The target is an SRPBCC family protein from Georgenia.

Target sequence: MRRALPVPAAAAFGLLTDLAGHHRWIPLTRTDAPPAPPRPGDLLTAVTAGVLPDRMVVTEVRAPAGDTAGVLRVRKEGPLLLGPVTIAVEPAGHDRCTVRWTEEVWLRGPLPRPLTRLLLAPTLEAMTAVALRWVARHLDERRAG

Starting binder: PSRREALEEHMRRMPARFDILFDAYAAARPRISDEQLRLFRAFVVVSLAKTYIILMERLGDGDDEDELEAEGERFAEEVLDDFDRRLN

Predicted starting complex, target first:
Amino acid sequence: MRRALPVPAAAAFGLLTDLAGHHRWIPLTRTDAPPAPPRPGDLLTAVTAGVLPDRMVVTEVRAPAGDTAGVLRVRKEGPLLLGPVTIAVEPAGHDRCTVRWTEEVWLRGPLPRPLTRLLLAPTLEAMTAVALRWVARHLDERRAG
Amino acid sequence: PSRREALEEHMRRMPARFDILFDAYAAARPRISDEQLRLFRAFVVVSLAKTYIILMERLGDGDDEDELEAEGERFAEEVLDDFDRRLN
């Protein structure tokens, strides 16, 4: 999922990498994560609808600098969902950026990984689109005062 | 293409995706532990709940919320009944 945001890359990166606050952007989800800033090796758990735990480890954190994109990478470690997640924040001038939120996720179990990944991709794309819409609405409300 | 049309297409395609997943799990059923099946059912429940919220967020500015809720509930009931028939 890709979305332009009307803020500097550093501000968007700070907001999107505040993992303890991610429940604000992902519906029905509670998050147990260390306070910002995240560090490689940090563990977090999200529980959706009180029934689906989703464990993750932070694998890479790189703040944006100049024209260089900021990057957060995590890896889902189960119990059901596995695979990498990347949030990249690319500067687009002084007061704008573009966010790319990519999830390459599959189901743990006996089914072929490429099949489950293909079937999950549209749902995950829709969910990241909602999350980025909520972030954009939050930022727009702050600009409007 | 309107955002309503795109969302309606997404909702139309979701039954086919669940059908593919349920067929694949039914074919693999002897190799699936009870715990794995319970986790997969939890995933289906979560996916349905998140689909409902996505629908509410994408259509909420102009649509009848009660009608959308009723439609989502009927969809969820049909999917879970099909799951139970094929996998339980």

Every structure and outcome here is computed, with effects inferred by comparing predicted interfaces rather than by measurement.

Problem: The starting binder, our first reference, has no reliably modelled position on the target. Is a design with L21R in its first helix and F40Q in its second worth synthesizing for tighter binding?

Solution: No, it is predicted to bind worse. Its placement is also uncertain, so contacts offer no explanation. Losing two hydrophobic side chains may hurt, but neither edit can be blamed alone.

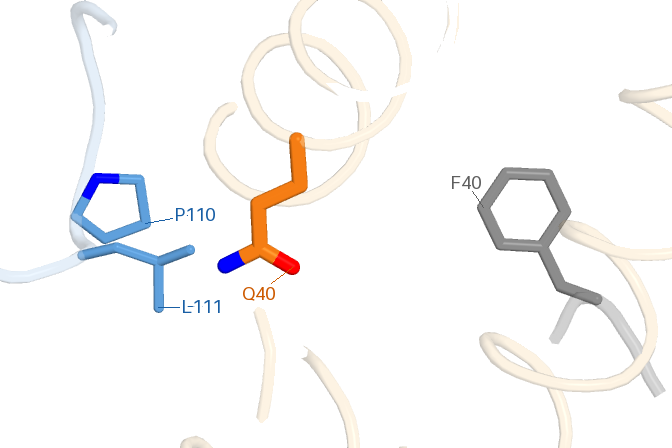
F40Q near target P110 and L111, with the old binder laid onto the new pose, the old side chain gray, the new one orange and target residues blue. Throughout, dashed lines are the polar contacts of just the one model drawn; the text goes by what most predictions agree on, which may be fewer bonds.

Problem: I54D puts an acid in the binder's second helix, replacing an isoleucine whose contacts are unknown. Could you tell me whether this design loses or gains affinity?

Solution: Neither, by prediction, and the reference stands. With no dependable pose, we cannot say what the aspartate meets.

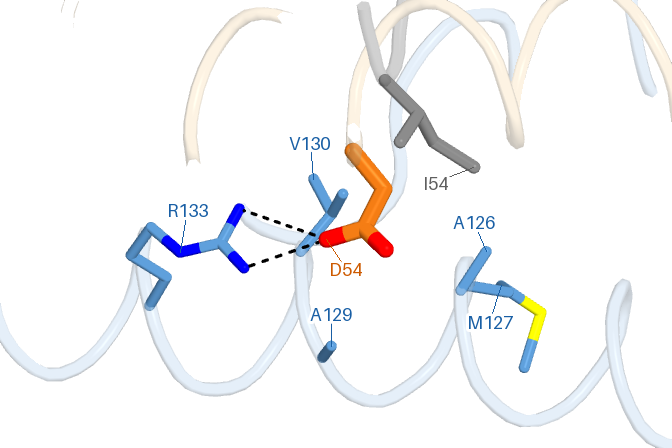
I54D with target A126, M127, V130 and R133.

Problem: Binder F43, also in the second helix, has no assignable partners either. What happens to binding with F43M?

Solution: It is predicted to go down, so F43 stays. A flexible methionine may replace an aromatic ring poorly, but the pose is too uncertain to tell.

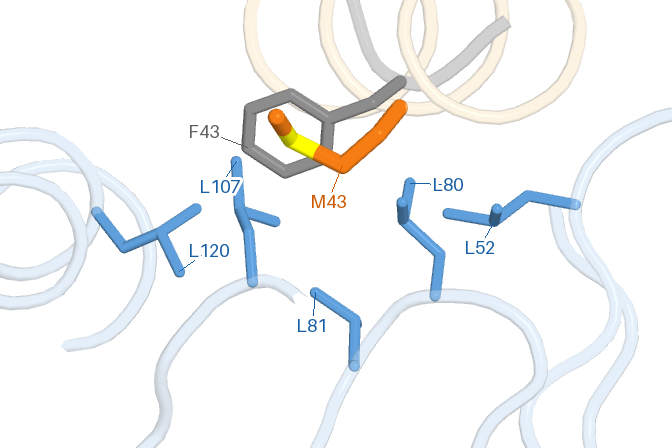
F43M with target L52, L80, L107 and L120.

Problem: Y25L in the binder's first helix and A42G in its second shrink two residues with no established contacts. Is this design worth making?

Solution: Yes, predicted binding improves greatly, and it becomes the reference. The binder now has a well-defined pose, with L25 against target L111 and G42 just grazing target V51 and L52. Trimming either side chain may let the helices settle against the target, though the two effects cannot be separated.

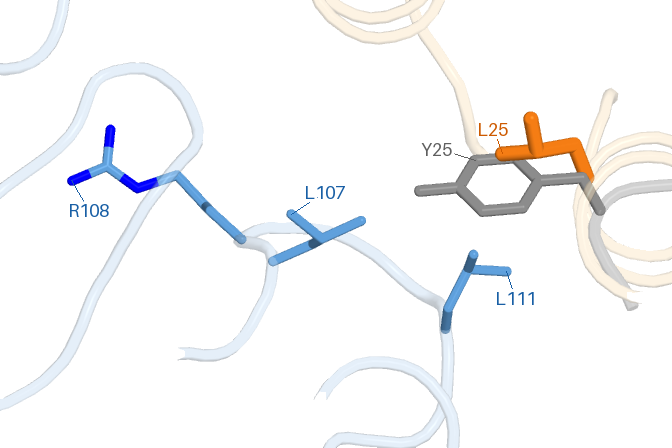
Y25L with target L107, R108 and L111.

Problem: In this reference, binder I54 rests on target A126 and M127. Does I54D lose or gain affinity here?

Solution: It gains a great deal of predicted affinity and is carried forward. D54 lies against target A126 and V130 and forms a salt bridge with target R133, while binder S47 gains a hydrogen bond to target T123. The same edit is neutral in the starting binder, which suggests that the charge pair pays only once the binder is seated.

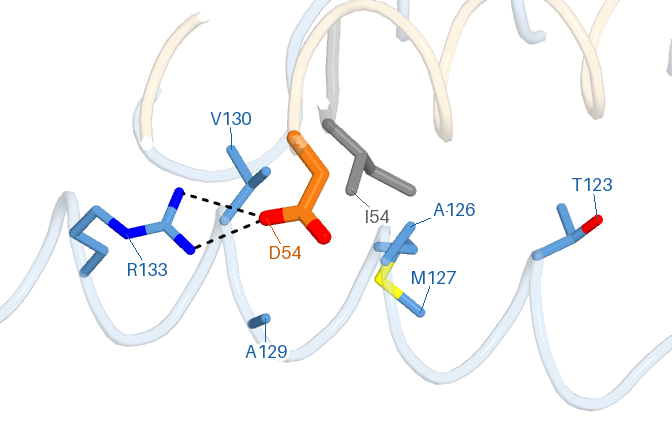
I54D with target T123, A126, V130 and R133.

Problem: Binder K50, one turn away, leans on target M127. What happens to binding with K50F?

Solution: It goes down in the prediction, and the reference keeps K50. The ring reaches target I26, P27 and T48 as well as M127, but binder L25, R31 and I53 lose their respective contacts with target L111, P110 and L28. Those losses may outweigh the better local packing.

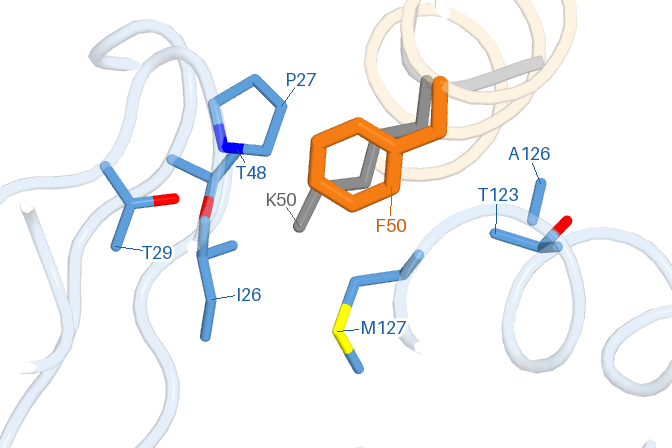
K50F with target I26, P27, T48 and M127.

Problem: Binder P15, in the first helix, makes no consistent contact with the target. Is P15R worth synthesizing?

Solution: Yes, tighter binding is expected, and this design becomes the reference. R15 has no steady partner either. Elsewhere, binder T51 meets target A126, and binder E57 loses a salt bridge to target R137. These contacts do not clearly explain the gain. Proline lacks a backbone hydrogen bond donor, so replacing it may steady the helix.

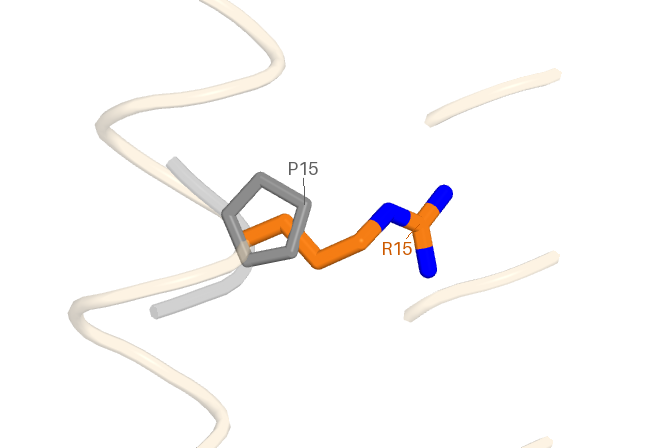
P15R, with no target residue close enough to draw.

Problem: Binder L25 sits against target L111. Would you expect L25D to lose or gain affinity?

Solution: It suffers a large predicted loss, so L25 stays. The binder can no longer be placed reliably, probably because a carboxylate is costly to strip of water beside a hydrophobic loop.

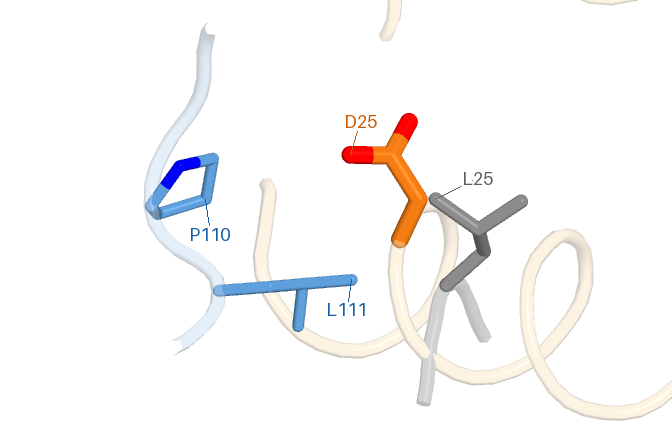
L25D with target P110 and L111.

Problem: Binder I32, in the loop between the helices, touches target P110. What happens to binding with I32L?

Solution: Predicted binding stays put, as does the reference. Leucine covers the same proline, so this contact seems to accept either branching pattern.

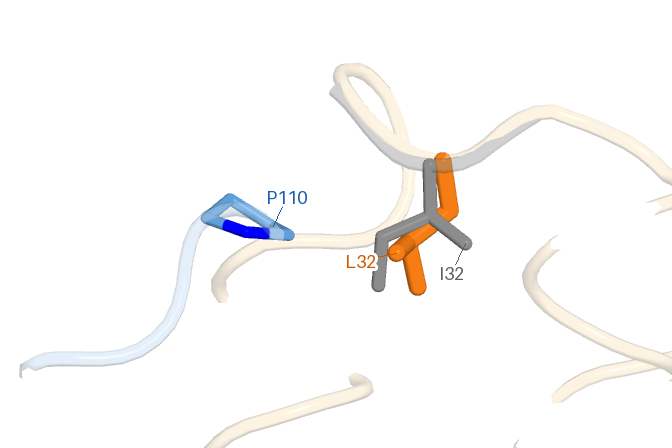
I32L with target P110.

Problem: In the binder's second helix, Q36 grazes target G109, and R58 lies near the like-charged target R133. Is a design with Q36M and R58M worth making?

Solution: Probably not; computed binding looks unchanged, and neither edit is kept. M36 lies against target R108, and M58 only brushes target R133. Removing the repulsion brings no evident benefit in this pair, perhaps because water already screens the charges.

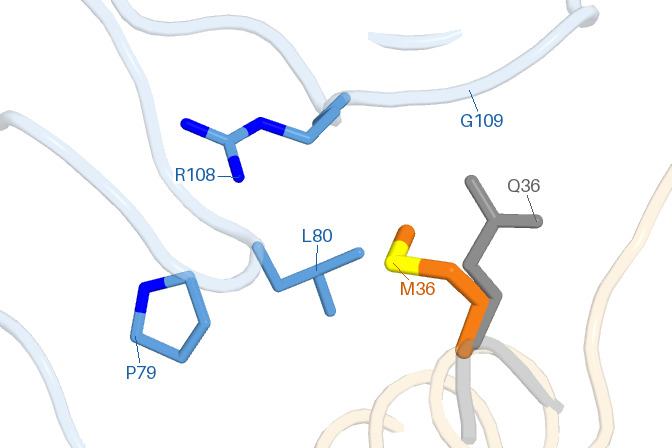
Q36M with target P79, L80, R108 and G109.

Problem: Binder A24, in the first helix, contacts target L111. Can you tell me whether A24K loses or gains affinity?

Solution: Neither gain nor loss is predicted, and A24 remains. Lysine touches both target L111 and L115, plausibly through its hydrocarbon stem while its charge stays in water. An extra contact need not mean a better interface.

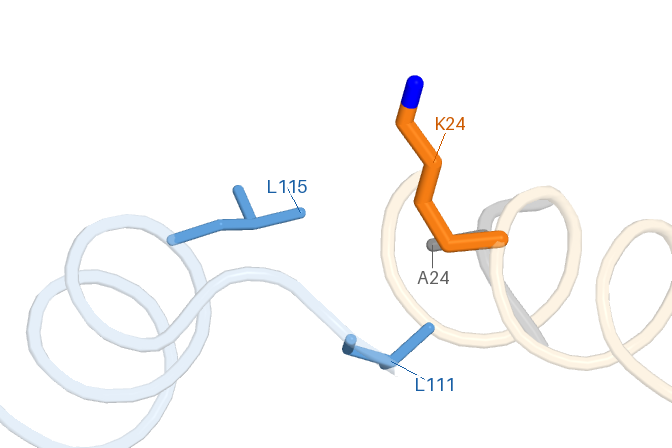
A24K with target L111 and L115.

Problem: Binder L21, on the same helix, presses against target L119. What happens to binding with L21A?

Solution: It is expected to fall, so L21 stays. Alanine still touches target L119, but binder R17 loses its packing there and its hydrogen bonds to the target's L119 backbone and T123. The leucine's bulk probably supports this neighboring polar network.

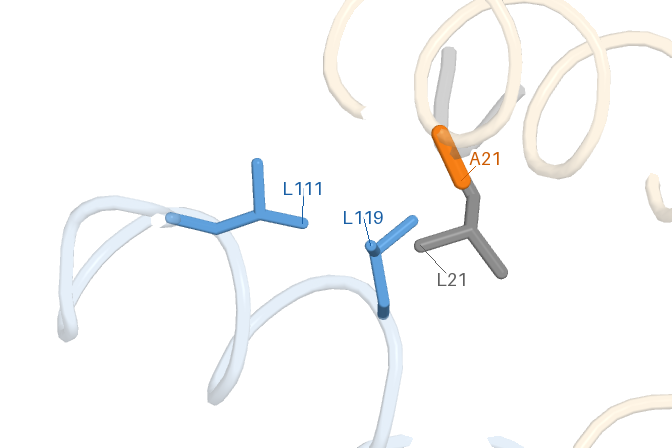
L21A with target L111 and L119.

Problem: Binder F40 nestles against target L80 and L107, while binder R58 remains near target R133. Do F40Y and R58Q together merit synthesis?

Solution: Probably not; modelled binding is about the same, and the reference holds. Y40 keeps both leucine contacts and adds a hydrogen bond to the backbone of target R108, while Q58 scarcely reaches target R133. The new bond may merely replace one to water.

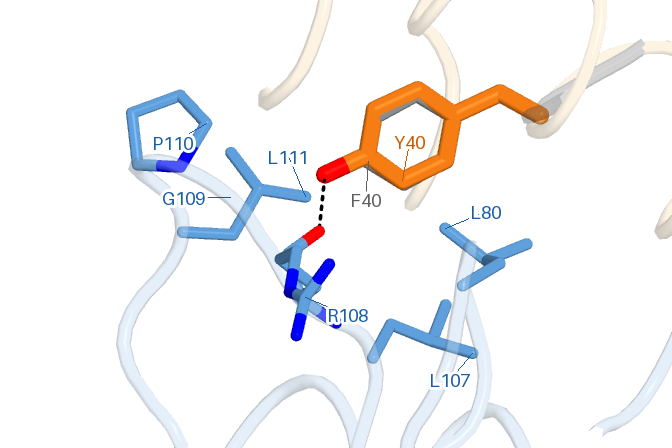
F40Y with target L80, L107 and R108.

Problem: Binder V46, midway along the second helix, meets target T48 and L52. Does V46L lose or gain affinity relative to the reference?

Solution: Predicted affinity holds level, and the edit is set aside. Leucine meets the same two residues, suggesting room for another carbon but little reward for it.

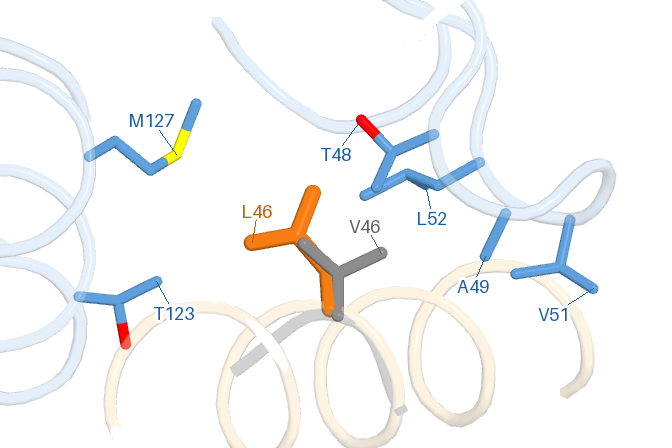
V46L with target T48, V51 and L52.

Problem: Return to binder L25 and its partner, target L111. What happens to binding with L25W?

Solution: It drops steeply in the prediction, and leucine is retained. Tryptophan reaches target L80, L107 and L111, but binder F40 leaves target L80, binder A28 leaves target P110, and binder R17 loses its hydrogen bond to target T123. The large ring probably crowds out its neighbors, so size appears to matter here alongside hydrophobicity.

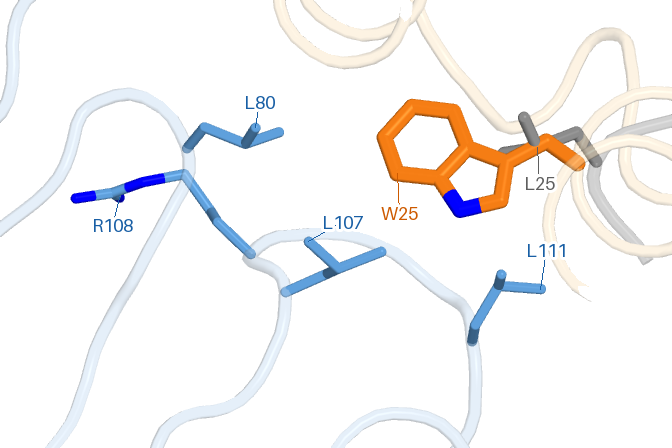
L25W with target L80, L107 and L111.

Problem: Binder A49, in the second helix, hardly reaches target L28. Is A49V worth synthesizing for a tighter hold?

Solution: Probably not; predicted binding looks unchanged, so A49 stays. Valine does pack against target L28, but binder I53 gives up that contact, which looks like an even trade.

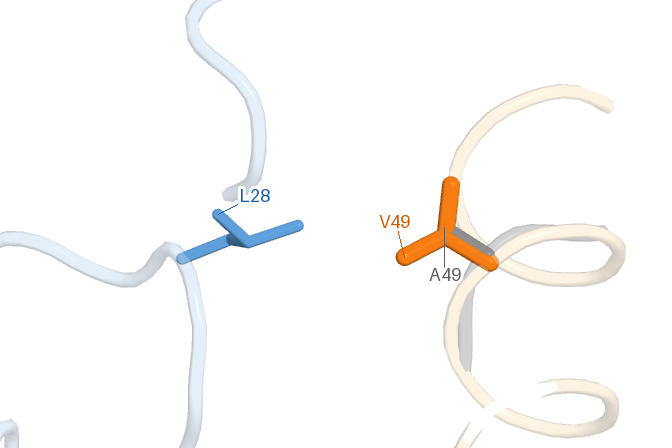
A49V with target L28.

Problem: Binder S47, in the second helix, touches target T123 and hydrogen bonds to it. Could you say whether S47E loses or gains affinity?

Solution: It loses predicted affinity and is dropped. Glutamate keeps both interactions, but binder F43 separates from target T123 and binder T51 from target A126. The longer, charged side chain may prop the two helices apart.

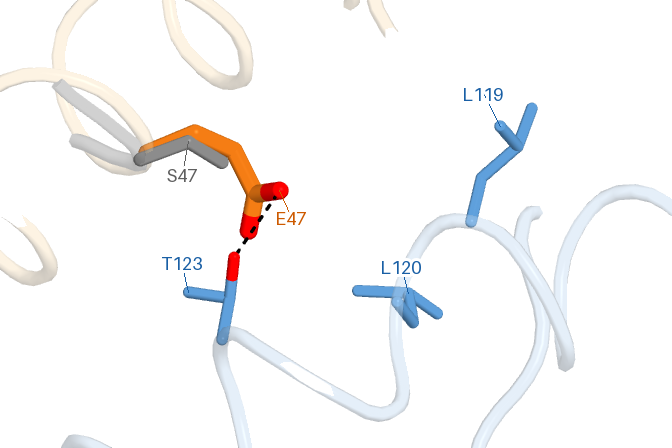
S47E with target L119, L120 and T123.

Problem: Binder K50 still leans on target M127, in a reference that now carries R15. What happens to binding with K50F here?

Solution: Predicted binding goes up, and this design becomes the reference. F50 again contacts target I26, P27, T48 and M127, and binder I53 again leaves target L28. This time, however, binder L25 and R31 keep their hold on the target loop. P15R is the only difference between the two backgrounds, so a steadier first helix may let the binder accommodate the ring without loosening elsewhere.

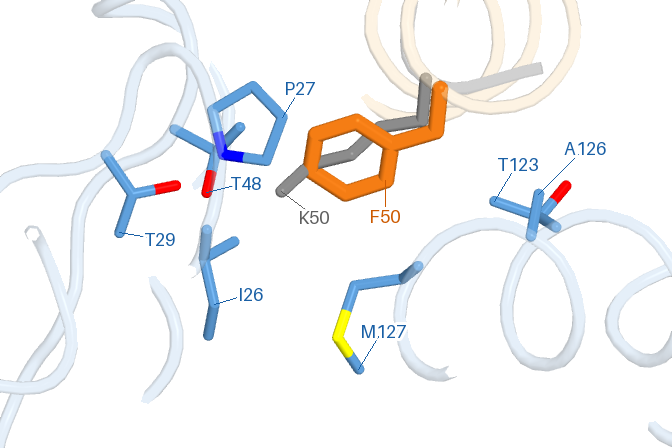
K50F with target I26, P27, T48 and M127.

The best design overall carries P15R, Y25L, A42G, K50F and I54D, and is predicted to bind far better than the start.

Final binder: PSRREALEEHMRRMRARFDILFDALAAARPRISDEQLRLFRGFVVVSLAFTYIDLMERLGDGDDEDELEAEGERFAEEVLDDFDRRLN

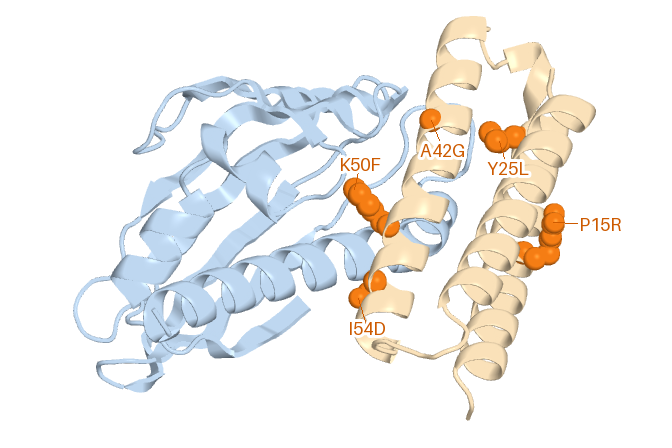
The whole final complex, with the target pale blue, the binder pale orange and side chains that differ from the start as orange spheres.

The predictions favor a closely fitted hydrophobic face with a few polar anchors. On the binder's first helix, they favor leucine at 21 against target L119 and at 25 against target L111, with R17 hydrogen bonding nearby. Away from the interface, arginine is preferred to proline at binder position 15.

On the second helix, they favor aromatic rings at 40 and 43, which together cover target L80, L107 and L120, a small serine at 47 facing target T123, and aspartate at 54 paired with target R133. Phenylalanine at binder position 50 helps only in the design carrying R15, and glycine at 42 is never tested alone.

The binder edits to avoid, by these predictions, are an acid or a bulky ring at 25, alanine at 21, methionine at 43, glutamate at 47, and polar replacements at 21 and 40 together. The edits tried at 24, 32, 36, 46, 49 and 58 make little difference. Above all, the predictions favor new contacts that leave the hold on target P110, L111 and T123 intact.